# Interface edits in a minibinder against translationally-controlled tumor protein homolog

The target is the translationally-controlled tumor protein homolog from Dikarya.

Target sequence: MKLYKDILTGDDVFTDANPIQLVDDIAYEVDCAMITIGSVNVDTGANASAEEAEEGVDDQAVQVNNVVDSCKLQPTNFDKKSYLTYLKGYMKAVKKELESTNPGRVEGFEKGAAAFAKKIVNNFKNYEFYTTESMNPDGIVLLLNYREDGVTPFFTVWKDGLKEEKL

Starting binder sequence: AAYLRAIYPANVRSRRRRYRKYLRLYRRLVRAGRAGSRLGRYAARRLRDIARWARLMRRNYLKAMQ

Predicted complex (target, then binder):
């Protein structure tokens, strides 16, 4: 199992336990699943008197994104201007790391990131934003959207901001 | 980070909304004797995480305002 970590903070971002697709050689798309925490009819249907005594037990369940739960990702808010301001600083930090670790990648990263950022801006209203656990303001920000089926969540995550760790 | 001032009020409101959600859920579970259930332990963890989040966010905001 591979754990993907933020190169700037060392925080967990996601694992390959979820399907991963590389897009434009610049970003991973990570398919998520919604998990249910709490009572469901199947788990509680065998004990009617306990359900009668605990009014609303079946109504007290939450659905959570499995990647958010496993990596303790934290929701945050951005408007377009604030996101672009953040992204400018973030891309500079990632480029600095690449200059040290993989200088041959730098040009591809700069061009690919600029092109992909335009796609993000053109689709900005459909994203929800998450930070990693530490909420470092300079760290990676994940973008949440939904597949065309309307039910499958997926994160978009900058490839060059990640470091792999074998578990 | 210069952008933090712009997003801080919305993030504080979002934090308060999420905290109240899990606090109401946790209180209902306590009244039902189910604080130790899977959902009760989850709600308790979320309350702790949101509280820690608020401290980190405030620290980051104050540092950015320097």
């Amino acid at each position: 199992m591979k754990l993907y970590k933020d190169i700037l903070t060392g925080d967990d971002v996601f694992t390959d336990a979820n399907p991963i697709q590389l897009v434009d050689d610049i970003a991973y798309e990570v398919d998520c699943a919604m998990i249910t925490i709490g009572s469901v009819n199947v788990d509680t249907g065998a004990n009617a008197s306990a359900e009668e005594a605990e009014e609303g037990v079946d109504d007290q369940a939450v659905q959570v994104n499995n990647v958010v739960d496993s990596c303790k990702l934290q929701p945050t808010n951005f408007d377009k201007k604030s996101y672009l301001t953040y992204l400018k600083g973030y891309m500079k930090a990632v480029k600095k790391e690449l200059e040290s670790t993989n200088p041959g990648r730098v040009e591809g990263f700069e061009k690919g990131a600029a092109a992909f950022a335009k796609k993000i801006v053109n689709n900005f209203k459909n994203y929800e934003f998450y930070t990693t656990e530490s909420m470092n303001p300079d760290g990676i920000v994940l973008l949440l959207n939904y597949r065309e089926d309307g039910v499958t969540p997926f994160f978009t995550v900058w490839k060059d901001g990640l470091k792999e760790e074998k578990l | 980070a210069a952008y933090l001032r712009a997003i801080y009020p919305a993030n504080v409101r979002s934090r308060r909304r999420r905290y109240r959600k899990y606090l109401r859920l946790y209180r209902r579970l306590v009244r039902a004797g189910r604080a130790g259930s899977r959902l009760g332990r989850y709600a308790a963890r979320r309350l702790r995480d949101i509280a820690r989040w608020a401290r980190l966010m405030r620290r980051n905001y104050l540092k950015a305002m320097q």

Every structure and outcome described here reflects a computed view of the interface rather than a laboratory measurement.

## Step 1: I7->T and N11->P

Consider I7->T and N11->P in the binder's first helix, which together are predicted to hurt binding severely relative to the starting design. Originally, I7 rests against target F78, while N11 hydrogen-bonds to target T76 and N77. The edited binder cannot be placed reliably, perhaps because proline distorts the helix and threonine offers less nonpolar surface. The starting design remains the reference, meaning the best design so far, on which each step builds.

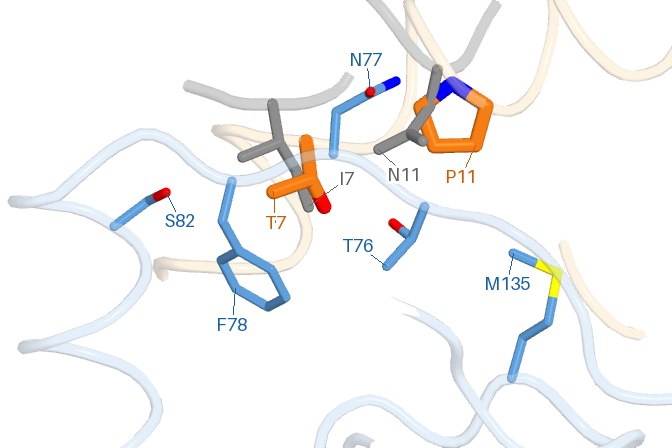
N11->P and I7->T near target T76, N77 and F78, with old side chains in gray, new ones in orange and target residues in blue. Only one of the repeated predictions is pictured each time, with dashes for its possible hydrogen bonds; some don't hold up in repeat predictions, and the text doesn't count them.

## Step 2: A32->R and L39->Q

With A32->R and L39->Q, the binder is expected to grip the target far worse. In helix 2, L39 lies against target I37, Q60 and V62, whereas glutamine meets target G38 and hydrogen-bonds to the Q60 backbone. R32, in helix 1, gains a salt bridge to target D59. The new polar contacts may not repay the lost hydrophobic ones, although neither edit is tested alone.

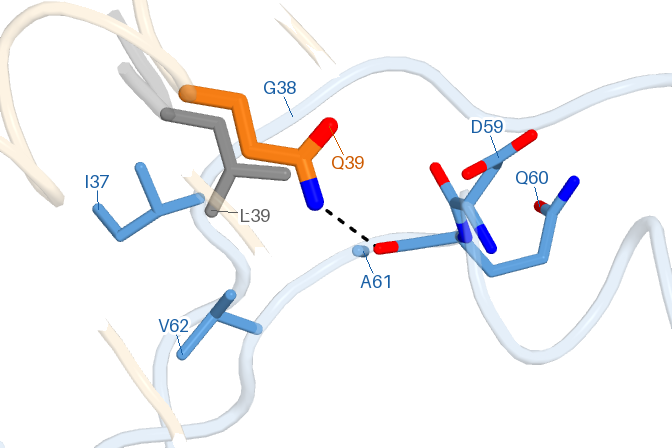
L39->Q beside target I37, G38, Q60 and V62.

## Step 3: Y3->V and R34->M

After Y3->V and R34->M, the modelled interface is much less stable. Binder Y3 touches target F78, S82, T85, Y86 and P137 and hydrogen-bonds to the P137 backbone, while R34, in the binder's loop, only grazes target S39. No dependable bound arrangement emerges for the variant. Loss of the broad aromatic contact is the likelier cause, but the pairing leaves this open.

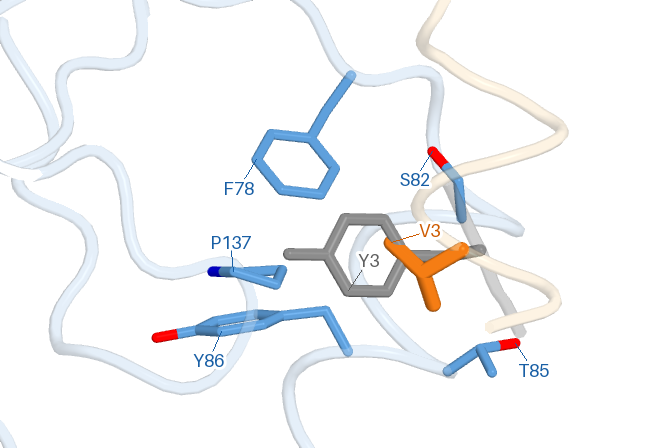
Y3->V among target F78, S82, T85, Y86 and P137.

## Step 4: R18->A and L56->K

R18->A and L56->K render the binder far less potent in predicted binding. Alanine gives up the contact between R18 and target P75, while K56 settles against target S134, which leucine only brushed. Contacts gained elsewhere, including a hydrogen bond from binder R15 to the target P75 backbone, apparently do not compensate. Either the shortened side chain or the added charge could be responsible.

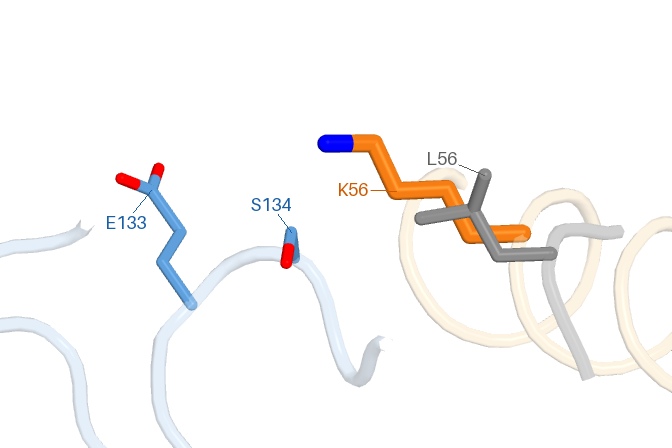
L56->K next to target E133 and S134.

## Step 5: R28->H

R28->H is computed to be unfavorable for binding. At this helix 1 position, arginine and histidine both make only glancing contact with target Q60, so the contacts do not explain the decline. Reduced positive charge near target D58 is one possibility.

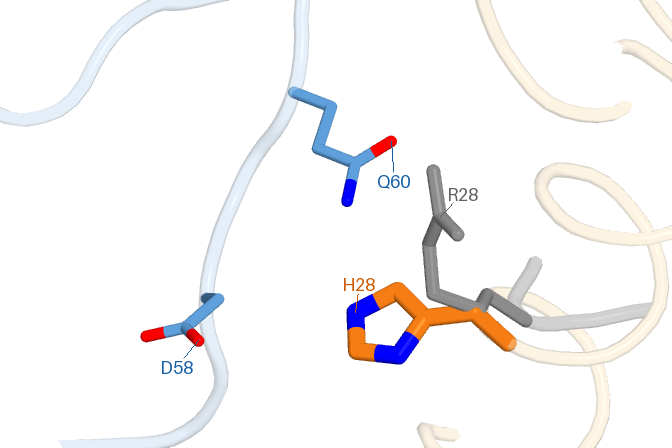
R28->H near target D58 and Q60.

## Step 6: R52->N

The R52->N variant is expected to bind less tightly than the reference. From helix 2, R52 just reaches target E133, whereas the shorter, neutral asparagine has no lasting partner. The contacts around binder N11 also shift. A long cationic side chain may suit this acidic neighborhood even without close contact.

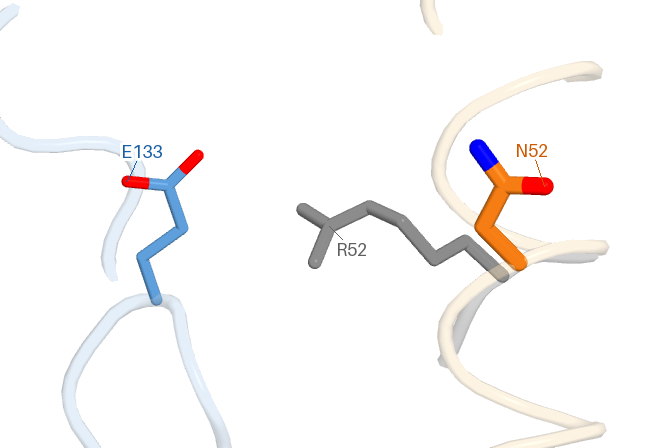
R52->N opposite target E133.

## Step 7: L29->V

Turning to L29->V, the prediction is that it hurts binding. Neither residue makes persistent contact with the target, so the interface offers no direct explanation. Valine is β-branched and forms helices less readily than leucine, which could weaken helix 1.

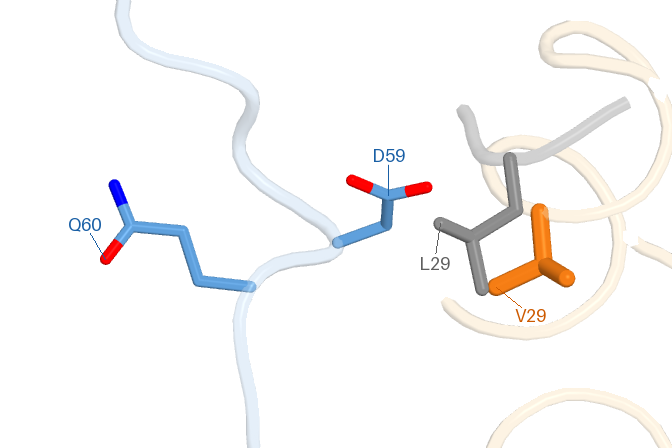
L29->V with target D59 and Q60.

## Step 8: Y42->L

With Y42->L, the binder's predicted grip is far weaker. Y42 extends from helix 2 across target I37, V62 and V64, and the leucine variant has no well-defined placement on the target. This single edit suggests that the nonpolar patch needs tyrosine's reach or flat ring, and that hydrophobicity alone is insufficient.

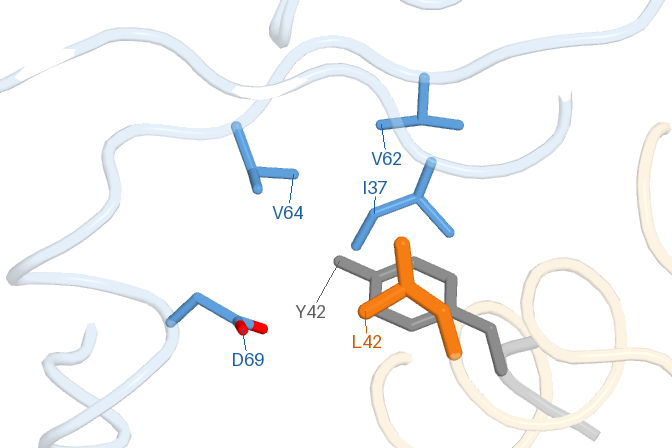
Y42->L with target I37, V62, V64 and D69.

## Step 9: L4->I and N11->D

The modelled interface after L4->I and N11->D is about as stable as before. Isoleucine preserves the contact with target P137, and aspartate, similar in shape to asparagine, keeps the hydrogen bonds to target T76 and N77. A salt bridge also appears between binder R45 and target D69. Both edits seem conservative, and neither is adopted at this step.

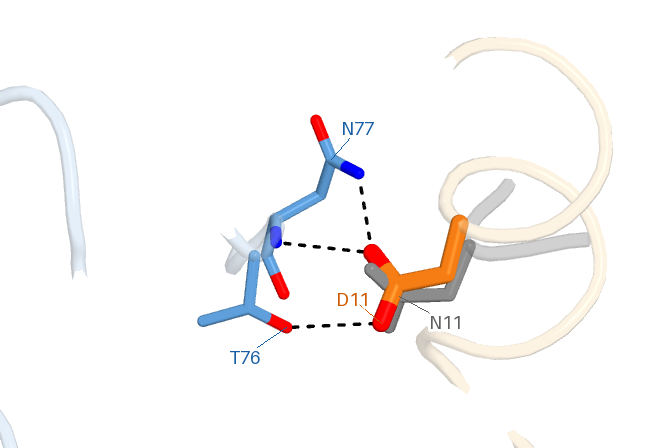
N11->D beside target T76 and N77.

## Step 10: R15->F

R15->F makes the binder much more potent in predicted binding. Arginine at this helix 1 position has no consistent partner, but phenylalanine lies against target M135, whose flexible, sulfur-containing side chain is generally a good match for an aromatic ring. Hydrogen bonds also form from binder R18 to target Q74 and from binder Y42 to target D69, although some packing against target P137 is lost. This variant becomes the reference.

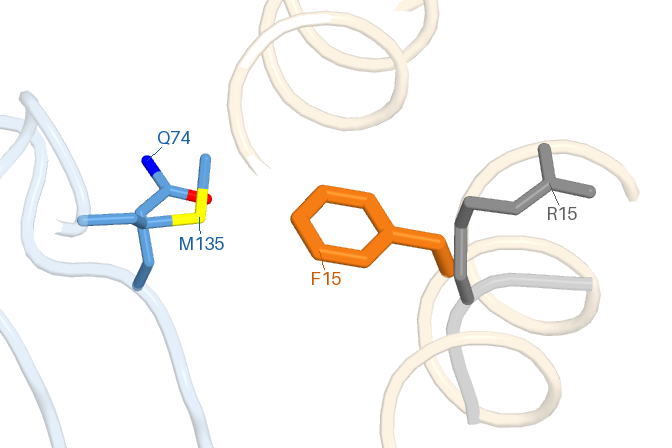
R15->F near target Q74 and M135.

## Step 11: A10->G and R28->K

A10->G and R28->K are together predicted to be favorable for binding. G10 retains a backbone hydrogen bond to target N77 but loses alanine's packing there, and K28 leans on target Q60 as arginine does in the reference. These small differences do not account for the gain. Both edits are carried forward.

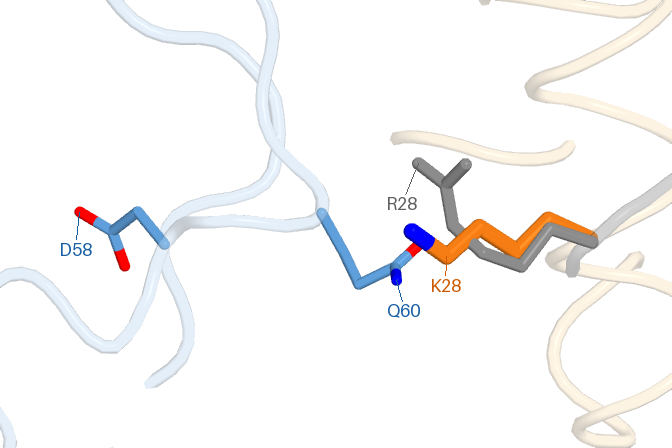
R28->K alongside target D58 and Q60.

## Step 12: F15->A

The F15->A variant is predicted to bind far less tightly than the reference. Alanine does not reach target M135, and the polar links from binder R18 to target Q74 and from binder Y42 and R46 to target D69 disappear. The benefit in step 10 therefore seems to come from adding the ring, rather than merely removing arginine.

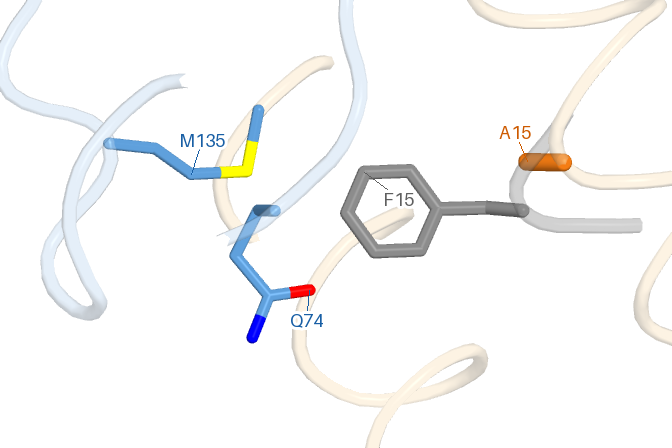
F15->A near target Q74 and M135.

## Step 13: L25->K and L39->F

Consider next L25->K and L39->F, which are computed to hurt binding greatly. L25 only skims target Q60 and V62, whereas lysine hydrogen-bonds to the target backbone at D58 and A61. F39 keeps leucine's partners, target I37, G38, Q60 and V62, and adds A61. The contacts alone do not explain the loss; the ring may fit poorly, or lysine may be costly to desolvate.

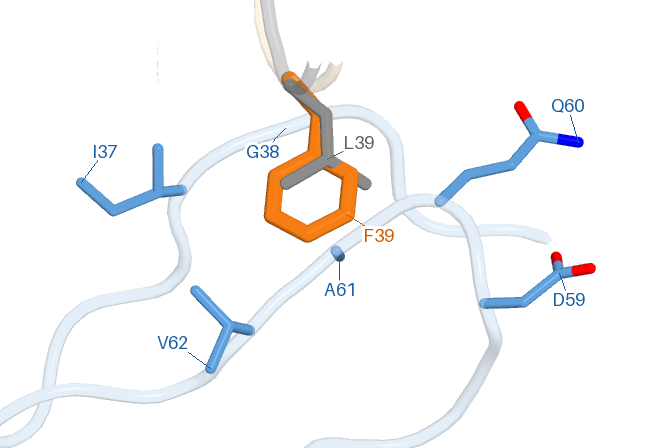
L39->F among target I37, G38, Q60, A61 and V62.

## Step 14: Y22->L and L56->T

With Y22->L and L56->T, the binder is expected to grip about as well as before. Position 22 loses marginal contact with target V62 and V64, and position 56 shifts from target S134 to M135. Both positions appear to tolerate these smaller, uncharged residues, and the reference is unchanged.

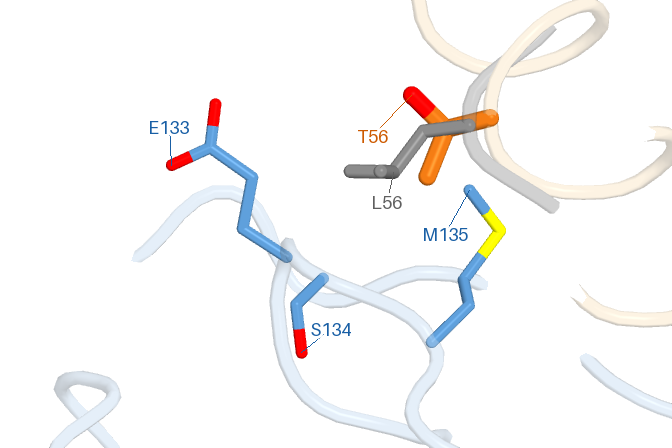
L56->T beside target E133, S134 and M135.

## Step 15: N11->D and M57->A

After N11->D and M57->A, the modelled interface is more stable. D11 keeps the hydrogen bond to target T76 but not those to N77, and A57 still touches target M135. Binder L56 and N60 now also engage M135, and binder Y3 regains its packing against target P137. Alanine may let helix 2 sit closer, an idea consistent with the neutral result of the pair containing N11->D in step 9, although neither edit is isolated. Both enter the reference.

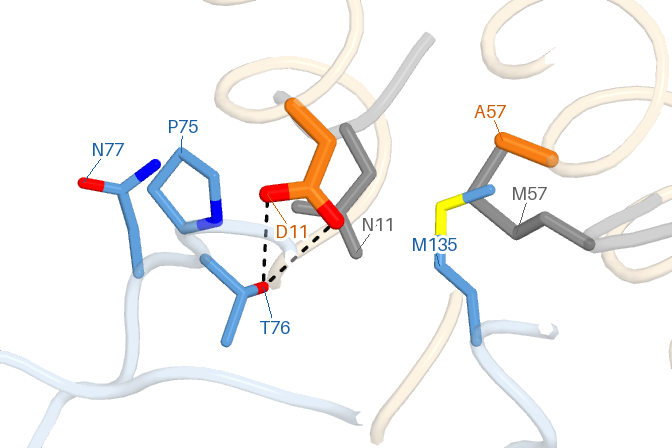
N11->D and M57->A with target T76, N77 and M135.

## Step 16: Y3->W

Y3->W leaves the binder's predicted potency essentially unchanged. Tryptophan covers target F78, S82, Y86 and P137, as tyrosine does, and adds T85 while losing the hydrogen bond to the P137 backbone. The larger surface may offset that loss. The reference keeps tyrosine.

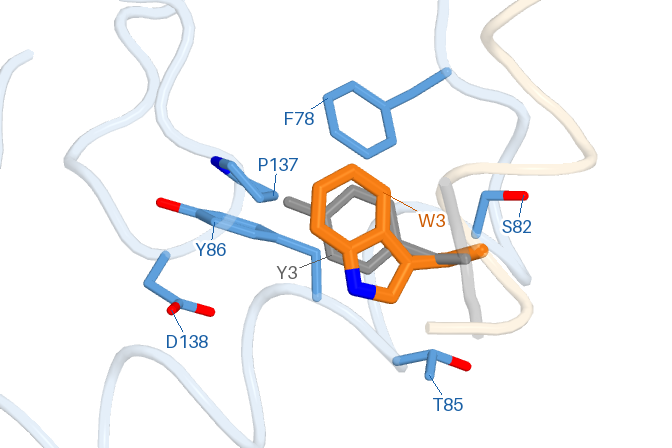
Y3->W among target F78, S82, T85, Y86 and P137.

## Step 17: I7->G and D11->N

I7->G with D11->N is computed to be strongly unfavorable for binding. I7 rests on target N77 and F78, and D11 bonds to target T76; their replacements make only faint contact with that loop. Since earlier references accommodate N11, suspicion falls on glycine, which removes a hydrophobic side chain and can loosen a helix, though it is not tested alone.

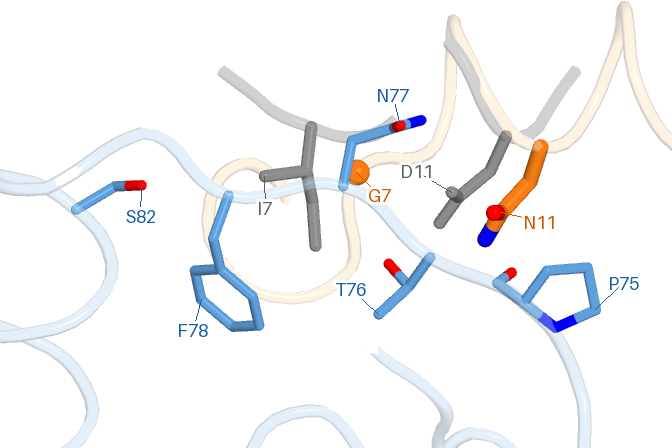
I7->G and D11->N near target T76, N77 and F78.

## Step 18: R34->A and N60->D

The variant carrying R34->A and N60->D is expected to bind much less tightly than the reference. Alanine loses slight contact with target V57 and D58. Binder N60 hydrogen-bonds to the backbone of target S134 and M135, whereas aspartate merely touches target P137, and binder W53 disengages from target E133. Aspartate's side chain cannot donate hydrogen bonds, and both edits make the binder less positive against an acidic surface, so either could contribute.

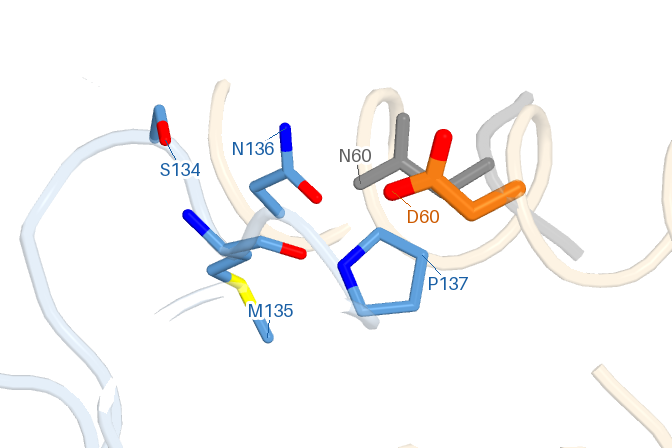
N60->D beside target S134, M135 and P137.

## Step 19: L25->R and R52->Y

As for L25->R and R52->Y, the pair is predicted to hurt binding severely. Position 25 moves from target Q60 to V62, placing a charged residue against a nonpolar one. Tyrosine forfeits the salt bridge from R52 to target E133, and binder W53 again loses its hold on E133. The result agrees with step 6 in suggesting a role for R52, although L25->R may share the blame.

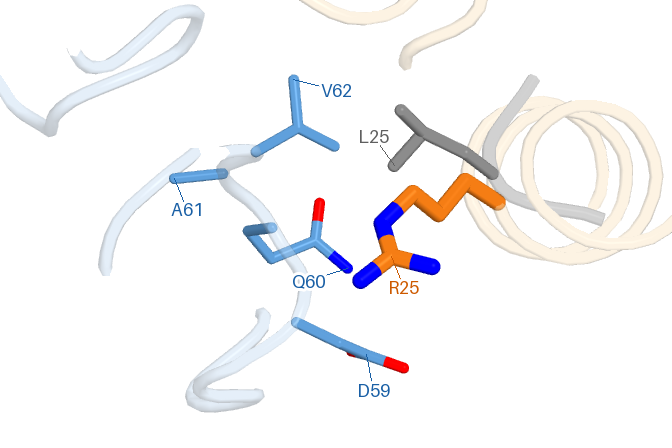
L25->R near target Q60, A61 and V62.

## The resulting design

The best design is the reference established in step 15, which carries A10->G, N11->D, R15->F, R28->K and M57->A. Its interface is modelled with confidence, and its predicted binding is far better than that of the starting design.

Final binder sequence: AAYLRAIYPGDVRSFRRRYRKYLRLYRKLVRAGRAGSRLGRYAARRLRDIARWARLARRNYLKAMQ

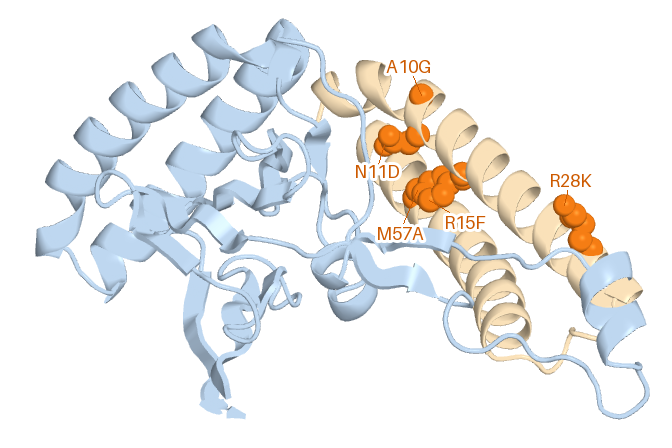
The whole final complex, with the target in pale blue, the binder in pale orange and side chains that differ from the start as orange spheres.

## What the predictions favor

The predictions favor hydrophobic anchors on three parts of the target. Around target F78, Y86 and P137, the binder does best with a large aromatic residue at position 3, either tyrosine or tryptophan, apparently supported by I7. Target M135 is best met by binder F15, the clearest single gain, with small or uncharged neighbors at binder positions 56 and 57. Target I37 and V62 favor binder Y42 and, on the evidence of paired edits, L39.

Polar contacts surround these anchors. Aspartate or asparagine at binder position 11 hydrogen-bonds to target T76, and binder N60 bonds to the target backbone at S134 and M135. Binder R46 and R52 pair with target D69 and E133, respectively, while binder W53 also engages E133 and binder R18 lies against target P75.

The predictions argue against shrinking the aromatic anchors, giving up positive charge at binder positions 28 and 52, or placing valine at position 29. Paired edits also caution, less conclusively, against glycine or threonine at position 7, proline at 11, a basic residue at 25 and aspartate at 60. Added contacts are not enough in themselves, since several variants gain hydrogen bonds or salt bridges and are still predicted to bind far worse.